The target is a pyridoxamine 5'-phosphate oxidase N-terminal domain-containing protein from Bacillota: MSTTVLGKPLTQTQLKEAILTFAQGRDTGYLGTVGPDGVRVSPVRCFMDNDLNVYIHSKGGTKFTNLAKNPQACLLVATPFQDDFHQVQGVQLFGKAQVAEPGSQLYAIAEELCPWQHPRDVRLIYLHTDRAVYVDRITGDVKDEWIR

The starting design is a 93-residue minibinder: GLKEMEKRTDELKELVNEYAKNPNSDKLRKMAKESGHKLGLRLRYLRNLGKRKADKNKSKKVKKRIEKDIKKLEKLLKEAKAEQKRIMEIEAQ

Predicted complex (target, then binder):
């Protein structure tokens, strides 16, 4: 159970656990980046460590150009809405991202954590999550913010 | 649990062996990739959950038992990633 049904606020520890339970078993998110040409949202394959940080392997695209100029990023992991209008579960993970190349120490750490194989030549985006907004309208009525 | 993960790892190995026998089958390639990916993700989830439980536990005896289970999950994860590598090698032929 990721949240309480009784409306009692989650502690920061409980909220972190709820986020991990929801997100660590998922492999897809939508990464927001900001650059000189505005906002970009990109679908990404991703995985999360036990400290709410996120690892993304990707070949290229505007997200890399944006992150080179502005490290602020937001990753959304969410369910589709259900037919009952309001039933969504999701988390927005906010923080600073850095790009790592094959051969770097950060890239090697991500390899130890990665649950799948990826092409050799992909780059890594590492999101250091500073805060997260968690919503669960499926198993409860929760909207809470986790702060590092 | 752990018994189910052992079964799914064996099933993945069998599926990859079938793909190796039929390397031009798009169906088997897609099935093998999907199965390997999902198993790796699930094993890592369970391993990570175990680490959090071990870190929180006060009992040295219970912590040691959890760590034993983590080691088994890590072995299975290595095996699942090895199968994923086999899939990539077959695909590259």
């Amino acid at each position: 159970m990721s949240t309480t049904v009784l409306g009692k606020p989650l502690t920061q520890t409980q909220l972190k656990e709820a986020i991990l339970t929801f997100a660590q078993g998922r492999d897809t998110g939508y990464l927001g980046t900001v650059g000189p040409d505005g906002v970009r949202v990109s679908p990404v394959r991703c995985f999360m460590d036990n400290d709410l940080n996120v690892y993304i392997h990707s070949k290229g695209g505007t997200k890399f150009t944006n992150l080179a100029k502005n490290p602020q990023a937001c990753l959304l992991v969410a369910t589709p809405f259900q037919d009952d209008f309001h039933q969504v579960q999701g988390v927005q993970l906010f923080g600073k991202a850095q790009v790592a190349e094959p051969g770097s120490q950060l890239y090697a750490i991500a390899e130890e954590l990665c649950p799948w194989q990826h092409p050799r030549d992909v780059r890594l985006i590492y999101l250091h999550t500073d805060r997260a907004v968690y919503v669960d309208r499926i198993t409860g009525d929760v909207k809470d913010e986790w702060i590092r | 649990g752990l018994k189910e993960m052992e079964k799914r790892t064996d099933e993945l190995k069998e599926l990859v062996n079938e793909y190796a026998k039929n390397p031009n089958s798009d169906k088997l390639r897609k099935m093998a990739k999907e199965s390997g990916h999902k198993l790796g993700l699930r094993l890592r989830y369970l391993r990570n959950l175990g680490k959090r439980k071990a870190d929180k536990n006060k009992s040295k005896k219970v912590k040691k038992r959890i760590e034993k289970d983590i080691k088994k999950l890590e072995k299975l994860l290595k095996e699942a990633k090895a199968e994923q590598k086999r899939i990539m090698e077959i695909e590259a032929q």

The site includes the target's E17 to D27 stretch, its R45, D49 and N50, and its helix and loop from E111 to P119. The binder meets it with helices 2 and 3. All structures and binding changes here are computational predictions, not observations. Each variant is made from the template, the best design so far.

## Variant 1: positions 14, 48 and 85

The edits are E to K at position 14, N to Q at position 48 and K to N at position 85. Binder N48, on helix 2, lies against target Q24 and N50, with a backbone hydrogen bond to the latter. E14, on helix 1, has no lasting contact, and K85, on helix 3, grazes target Q117.

The predicted effect on binding is strongly favorable, and this becomes the template. Q48 keeps the same partners, K14 and N85 add none, and binder M88 loses contact with target Q117. The contacts do not explain the gain, and no single edit can be credited.

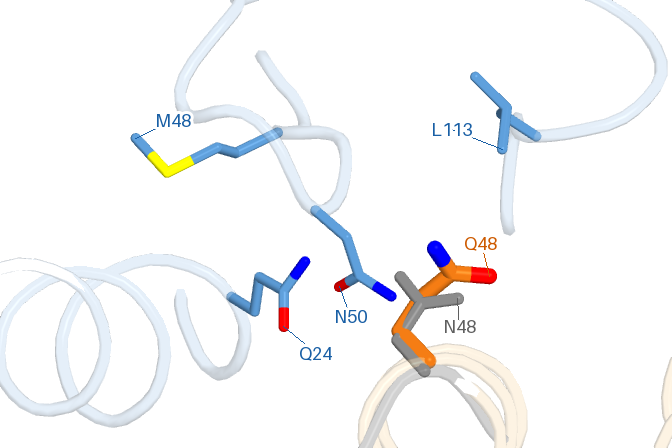
N to Q at position 48 near target Q24, M48, N50 and L113, with the old side chain gray, the new one orange and target residues blue. These views use one predicted model apiece and draw its polar contacts as dashes; a bond that most other predictions lack is treated as absent in the text.

## Variant 2: positions 40, 41 and 52

Helix 2 takes G to A at position 40, L to K at position 41 and R to P at position 52. G40 brushes target P115, and L41 rests on target G25 and R26. R52 forms a salt bridge with target E17, lies against L20 and N50, and hydrogen bonds to Q24 and N50.

Judged against the template, the modelled hold on the target is far looser. No reliable bound arrangement emerges. Proline cannot replace arginine's polar contacts and may distort the helix, though the other edits could contribute.

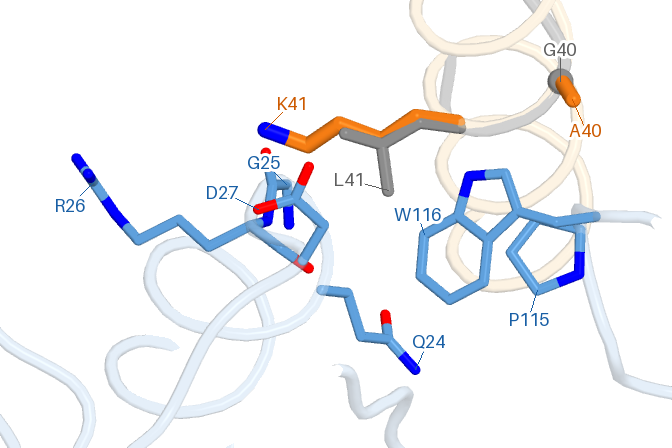
L to K at position 41 and G to A at position 40, overlaid on the template's pose near target G25, R26 and P115.

## Variant 3: position 48

The only edit is Q to Y at position 48, where glutamine sits against target Q24 and N50.

This severely compromises predicted affinity and leaves the binder's placement uncertain. Asparagine and glutamine both fit here, so an aromatic ring is probably too bulky beside the target's two amides.

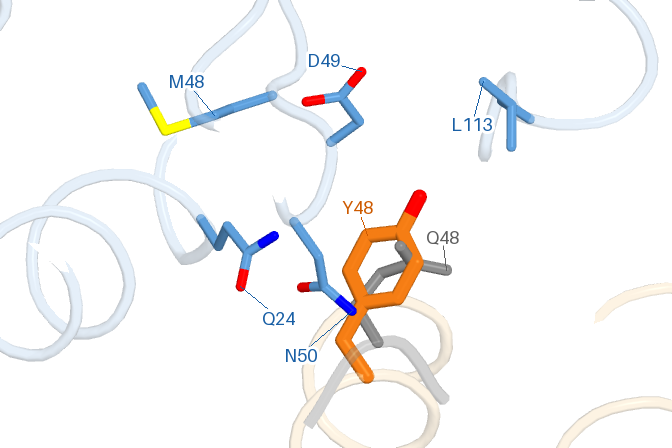
Q to Y at position 48, with target Q24, D49 and N50.

## Variant 4: positions 44, 48 and 84

This variant combines R to I at position 44, Q to E at position 48 and Q to R at position 84. R44 lies on target L113 and P115 and hydrogen bonds to the backbone of target M48 and L113. Q48 meets target Q24 and N50. Q84, on helix 3, rests against target W116 and Q117, bonding to the latter's backbone.

Computed binding is far worse than the template's, with no dependable contacts to inspect. Lost hydrogen bonds or newly introduced charges could be responsible, but the edits cannot be separated.

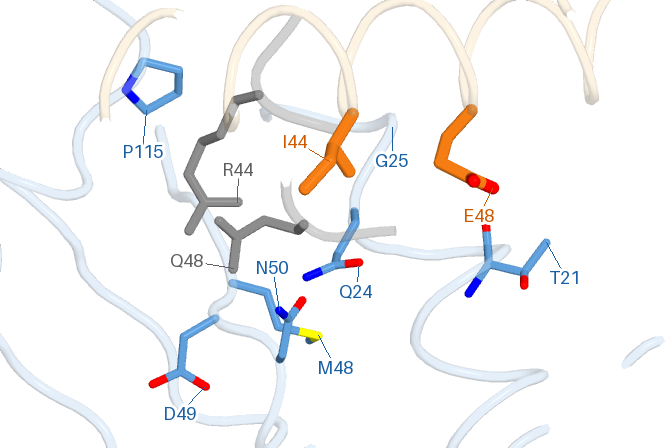
R to I at position 44 and Q to E at position 48, with target Q24, M48, N50 and P115.

## Variant 5: positions 41 and 52

The edits are L to R at position 41 and R to V at position 52. L41 covers target G25 and R26, while R52 reaches target E17, L20, Q24 and N50.

The pair is expected to impair binding greatly, and the complex is poorly defined. Valine is too short and nonpolar to replace arginine's bonds, and the new R41 may be repelled by target R26.

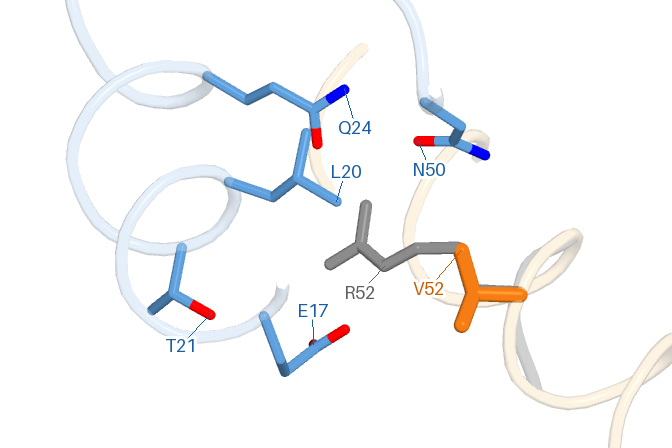
R to V at position 52, overlaid on the template's pose near target E17, L20, Q24 and N50.

## Variant 6: position 52

The single edit, R to K at position 52, replaces the arginine that pairs with target E17 and hydrogen bonds to target Q24 and N50.

Modelling suggests much poorer binding and gives no trustworthy placement. Positive charge alone seems insufficient. Arginine's flat guanidinium group can donate hydrogen bonds to widely spaced partners, which lysine's single amine probably cannot span.

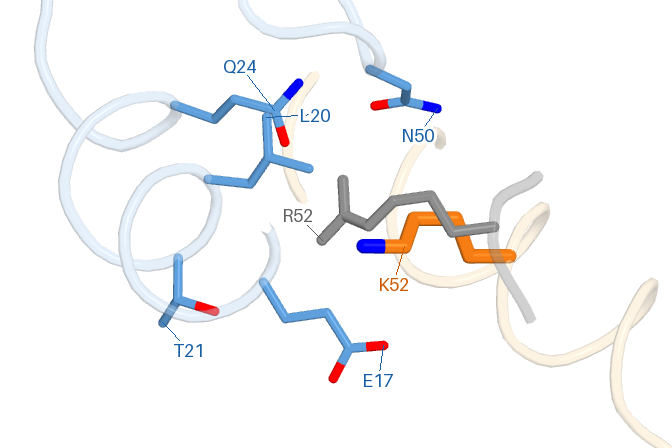
R to K at position 52, with target E17, L20, Q24 and N50.

## Variant 7: position 45

The edit is Y to E at position 45, on helix 2. The tyrosine lies across target T21, Q24 and G25.

The computed effect on binding is favorable, and this variant becomes the template. E45 still touches target Q24 and G25 but gives up T21, so the ring appears dispensable. A flexible polar side chain may suit this surface better, although no new salt bridge or hydrogen bond accounts for the gain.

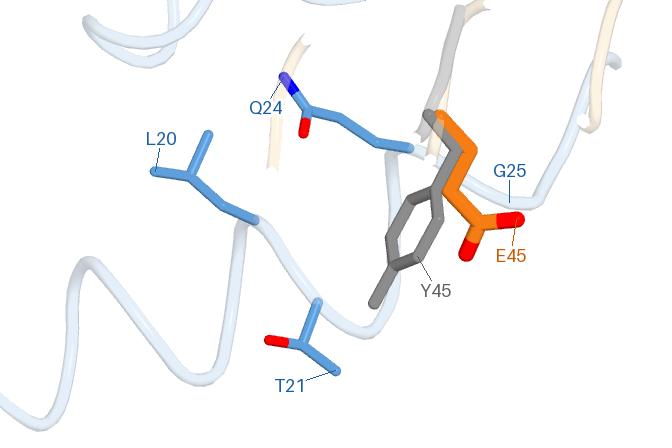
Y to E at position 45, with target L20, T21, Q24 and G25.

## Variant 8: positions 48 and 81

Here Q to Y at position 48 accompanies K to I at position 81. Q48 contacts target Q24 and N50. K81, on helix 3, hydrogen bonds to the backbone of target C114 and runs along P115 and Q117.

Compared with the template, the predicted grip is far looser, and the binding geometry is unresolved. Y48 was already damaging alone. Isoleucine also gives up lysine's hydrogen bond, but its separate cost is unknown.

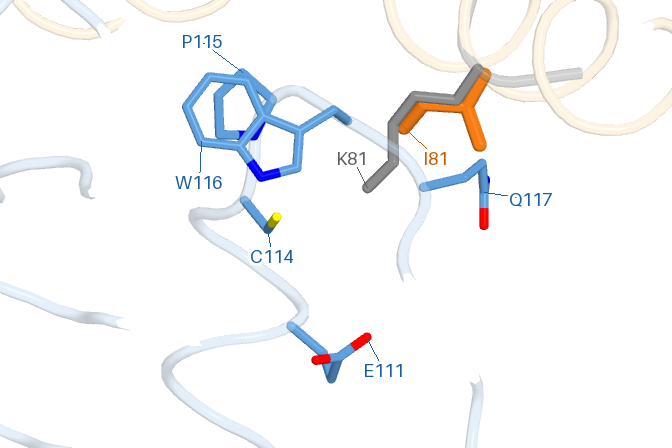
K to I at position 81, overlaid on the template's pose near target C114, P115 and Q117.

## Variant 9: position 52

The edit is R to M at position 52, whose arginine lies on target L20 while bonding to E17, Q24 and N50.

It sharply reduces modelled affinity, and no convincing complex results. Methionine offers a long nonpolar chain, so the loss suggests that covering target L20 is not enough without arginine's polar tip.

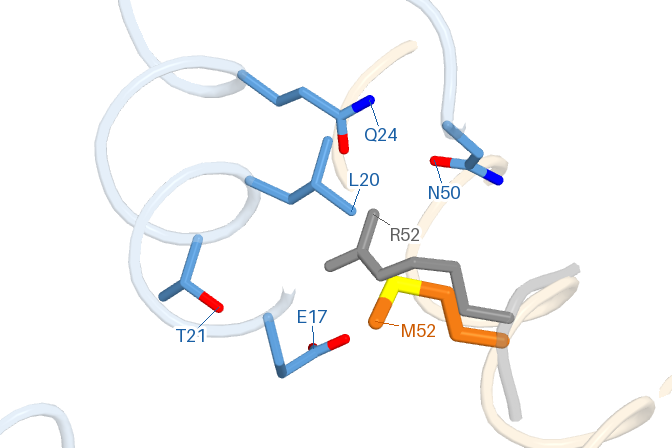
R to M at position 52, overlaid on the template's pose beside target E17, L20 and N50.

## Variant 10: positions 47 and 52

The edits are R to L at position 47 and R to P at position 52. R47, on helix 2, hydrogen bonds to the backbone of target E112, and R52 links target E17, Q24 and N50.

Predicted binding falls far below the template's, and the new contacts cannot be assigned. Losing R52 could explain this by itself, which leaves the value of R47 open.

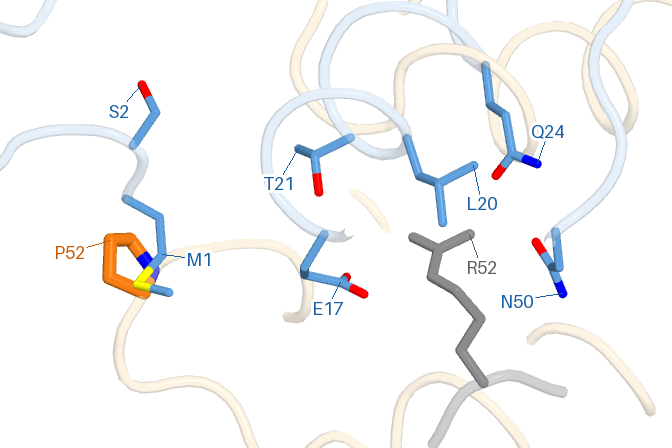
R to P at position 52, overlaid on the template's pose near target E17, Q24 and N50.

## Variant 11: position 52

This variant carries R to N at position 52, the residue facing target E17, L20, Q24 and N50.

The edit is expected to weaken binding severely, and the binder finds no clear seat. Asparagine can form hydrogen bonds, but it is neutral and probably too short to connect these partners.

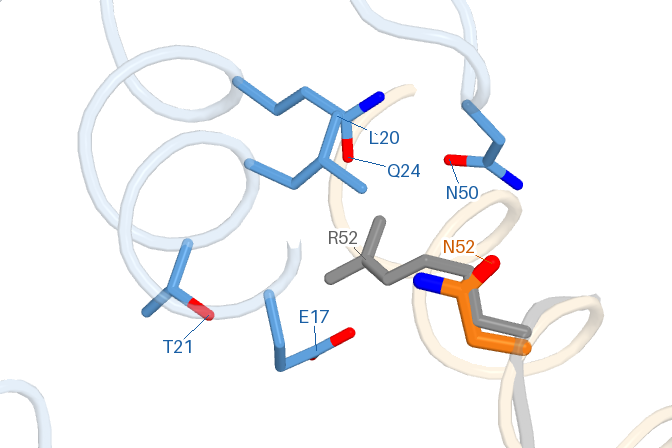
R to N at position 52, overlaid on the template's pose beside target E17, L20, Q24 and N50.

## Variant 12: positions 40 and 44

The edits are G to L at position 40 and R to F at position 44. G40 skims target P115. R44 touches target F47, L113 and P115 and bonds to the backbone of target M48 and L113.

The calculation suggests much poorer binding, with no reliable view of the interface. Two bulky hydrophobic side chains one helical turn apart may crowd the target near P115, though either could be responsible alone.

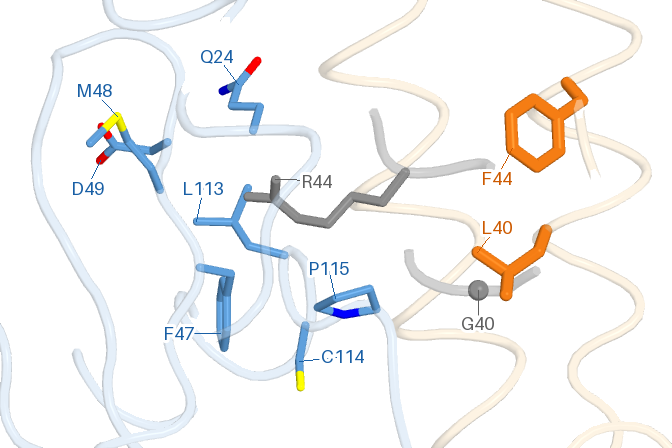
R to F at position 44 and G to L at position 40, overlaid on the template's pose near target F47, L113 and P115.

## Variant 13: positions 44 and 74

The edits are R to V at position 44 and E to K at position 74. R44 lies against target F47, L113 and P115 and bonds to the nearby target backbone. E74, on helix 3, has no persistent contact.

The predicted effect is favorable, and both edits enter the template. V44 keeps target L113 and P115 without the hydrogen bonds, and K74 just reaches target E112. Binder H37 gains hydrogen bonds to target W116, which binder L41 now touches too. Compact valine may let the helix settle closer, and lysine may complement the acidic target E112, but neither edit is tested alone.

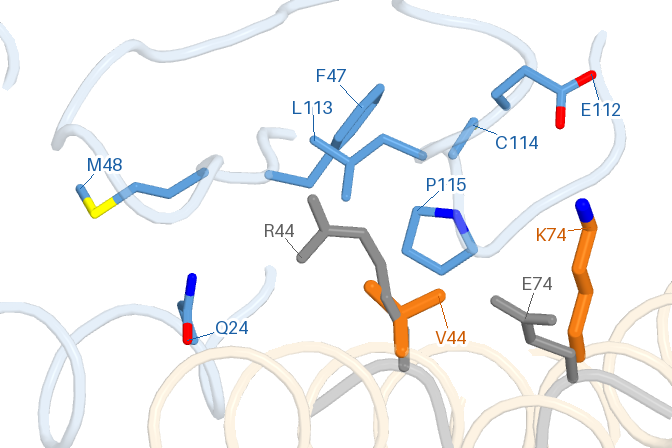
R to V at position 44 and E to K at position 74, with target E112, L113 and P115.

## Variant 14: positions 44, 45 and 52

This variant has V to R at position 44, E to Y at position 45 and R to Y at position 52. V44 sits on target L113 and P115, E45 on target Q24 and G25, and R52 among target E17, L20, Q24 and N50.

Its computed hold is far looser than the template's, and its placement is doubtful. The first two edits restore residues that earlier templates accommodate, so losing R52 is the likeliest main cause.

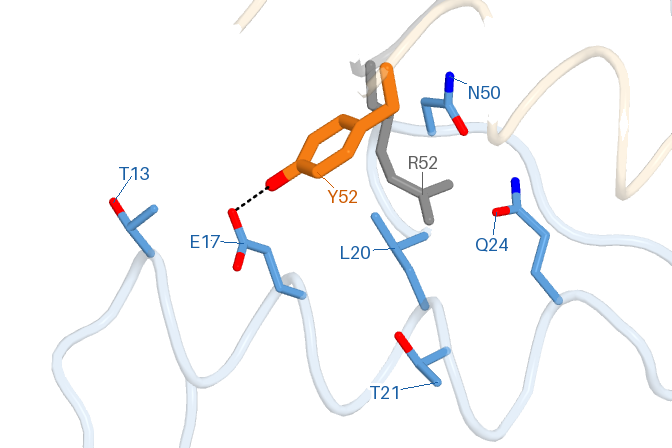
R to Y at position 52, with target E17, L20, Q24 and N50.

## Variant 15: positions 41 and 52

The edits are L to E at position 41 and R to E at position 52. L41 contacts target G25, R26 and W116, and R52 bonds to target E17, Q24 and N50.

Together they greatly compromise predicted affinity and yield no well-defined complex. Binder E52 probably repels target E17, while E41 may lose leucine's hydrophobic contact with target W116.

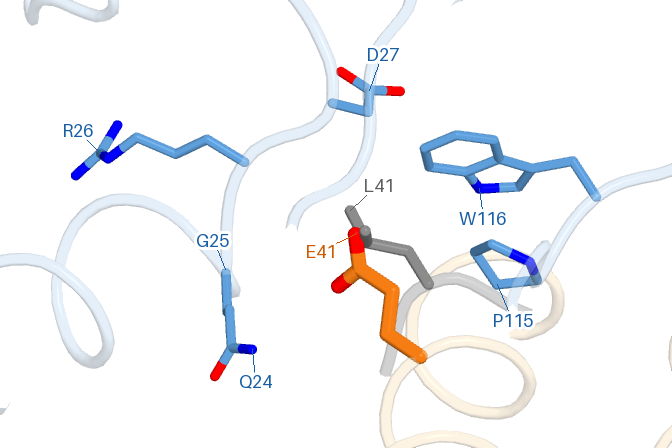
L to E at position 41, with target G25, R26, D27 and W116.

## The resulting design

The best design is variant 13, predicted to bind far better than the start: GLKEMEKRTDELKKLVNEYAKNPNSDKLRKMAKESGHKLGLRLVELRQLGKRKADKNKSKKVKKRIEKDIKKLKKLLKEAKAEQNRIMEIEAQ

It carries K14, Q48 and N85 from variant 1, E45 from variant 7, and its own V44 and K74.

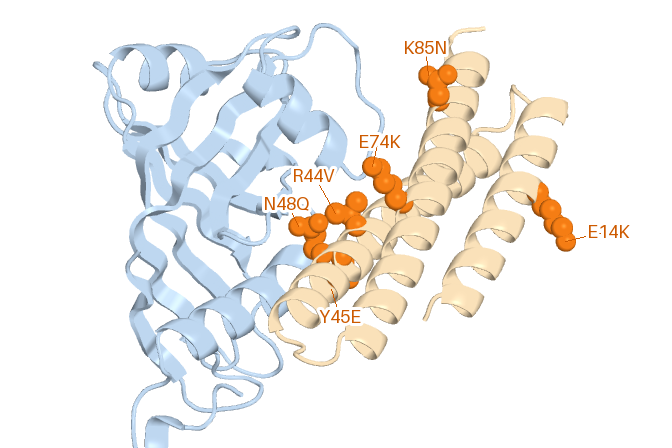
The whole final complex, with the target pale blue, the binder pale orange and side chains that differ from the start as orange spheres.

The predictions most clearly favor arginine at binder position 52, joining target E17, Q24 and N50. Every variant replacing it fares far worse, even with lysine. Nearby, they favor an amide at 48 and glutamate over tyrosine at 45. A compact hydrophobic residue at 44 suits target L113 and P115, at least alongside K74.

The rest of the modelled interface is not tested residue by residue. On helix 2, H37 hydrogen bonds to target D27, R45 and W116, L41 supplies nonpolar contact, R47 bonds to the backbone of target E112, and K56 pairs with target E17. On helix 3, K81 and Q84 bond to the backbone of the target's C114 to Q117 loop, with binder L77, N85 and M88 resting against it.

The predictions argue against replacing R52 or putting tyrosine at 48. More tentatively, since the evidence comes from combined edits, they disfavor charge at 41 and large hydrophobic residues at 40 and 44 together.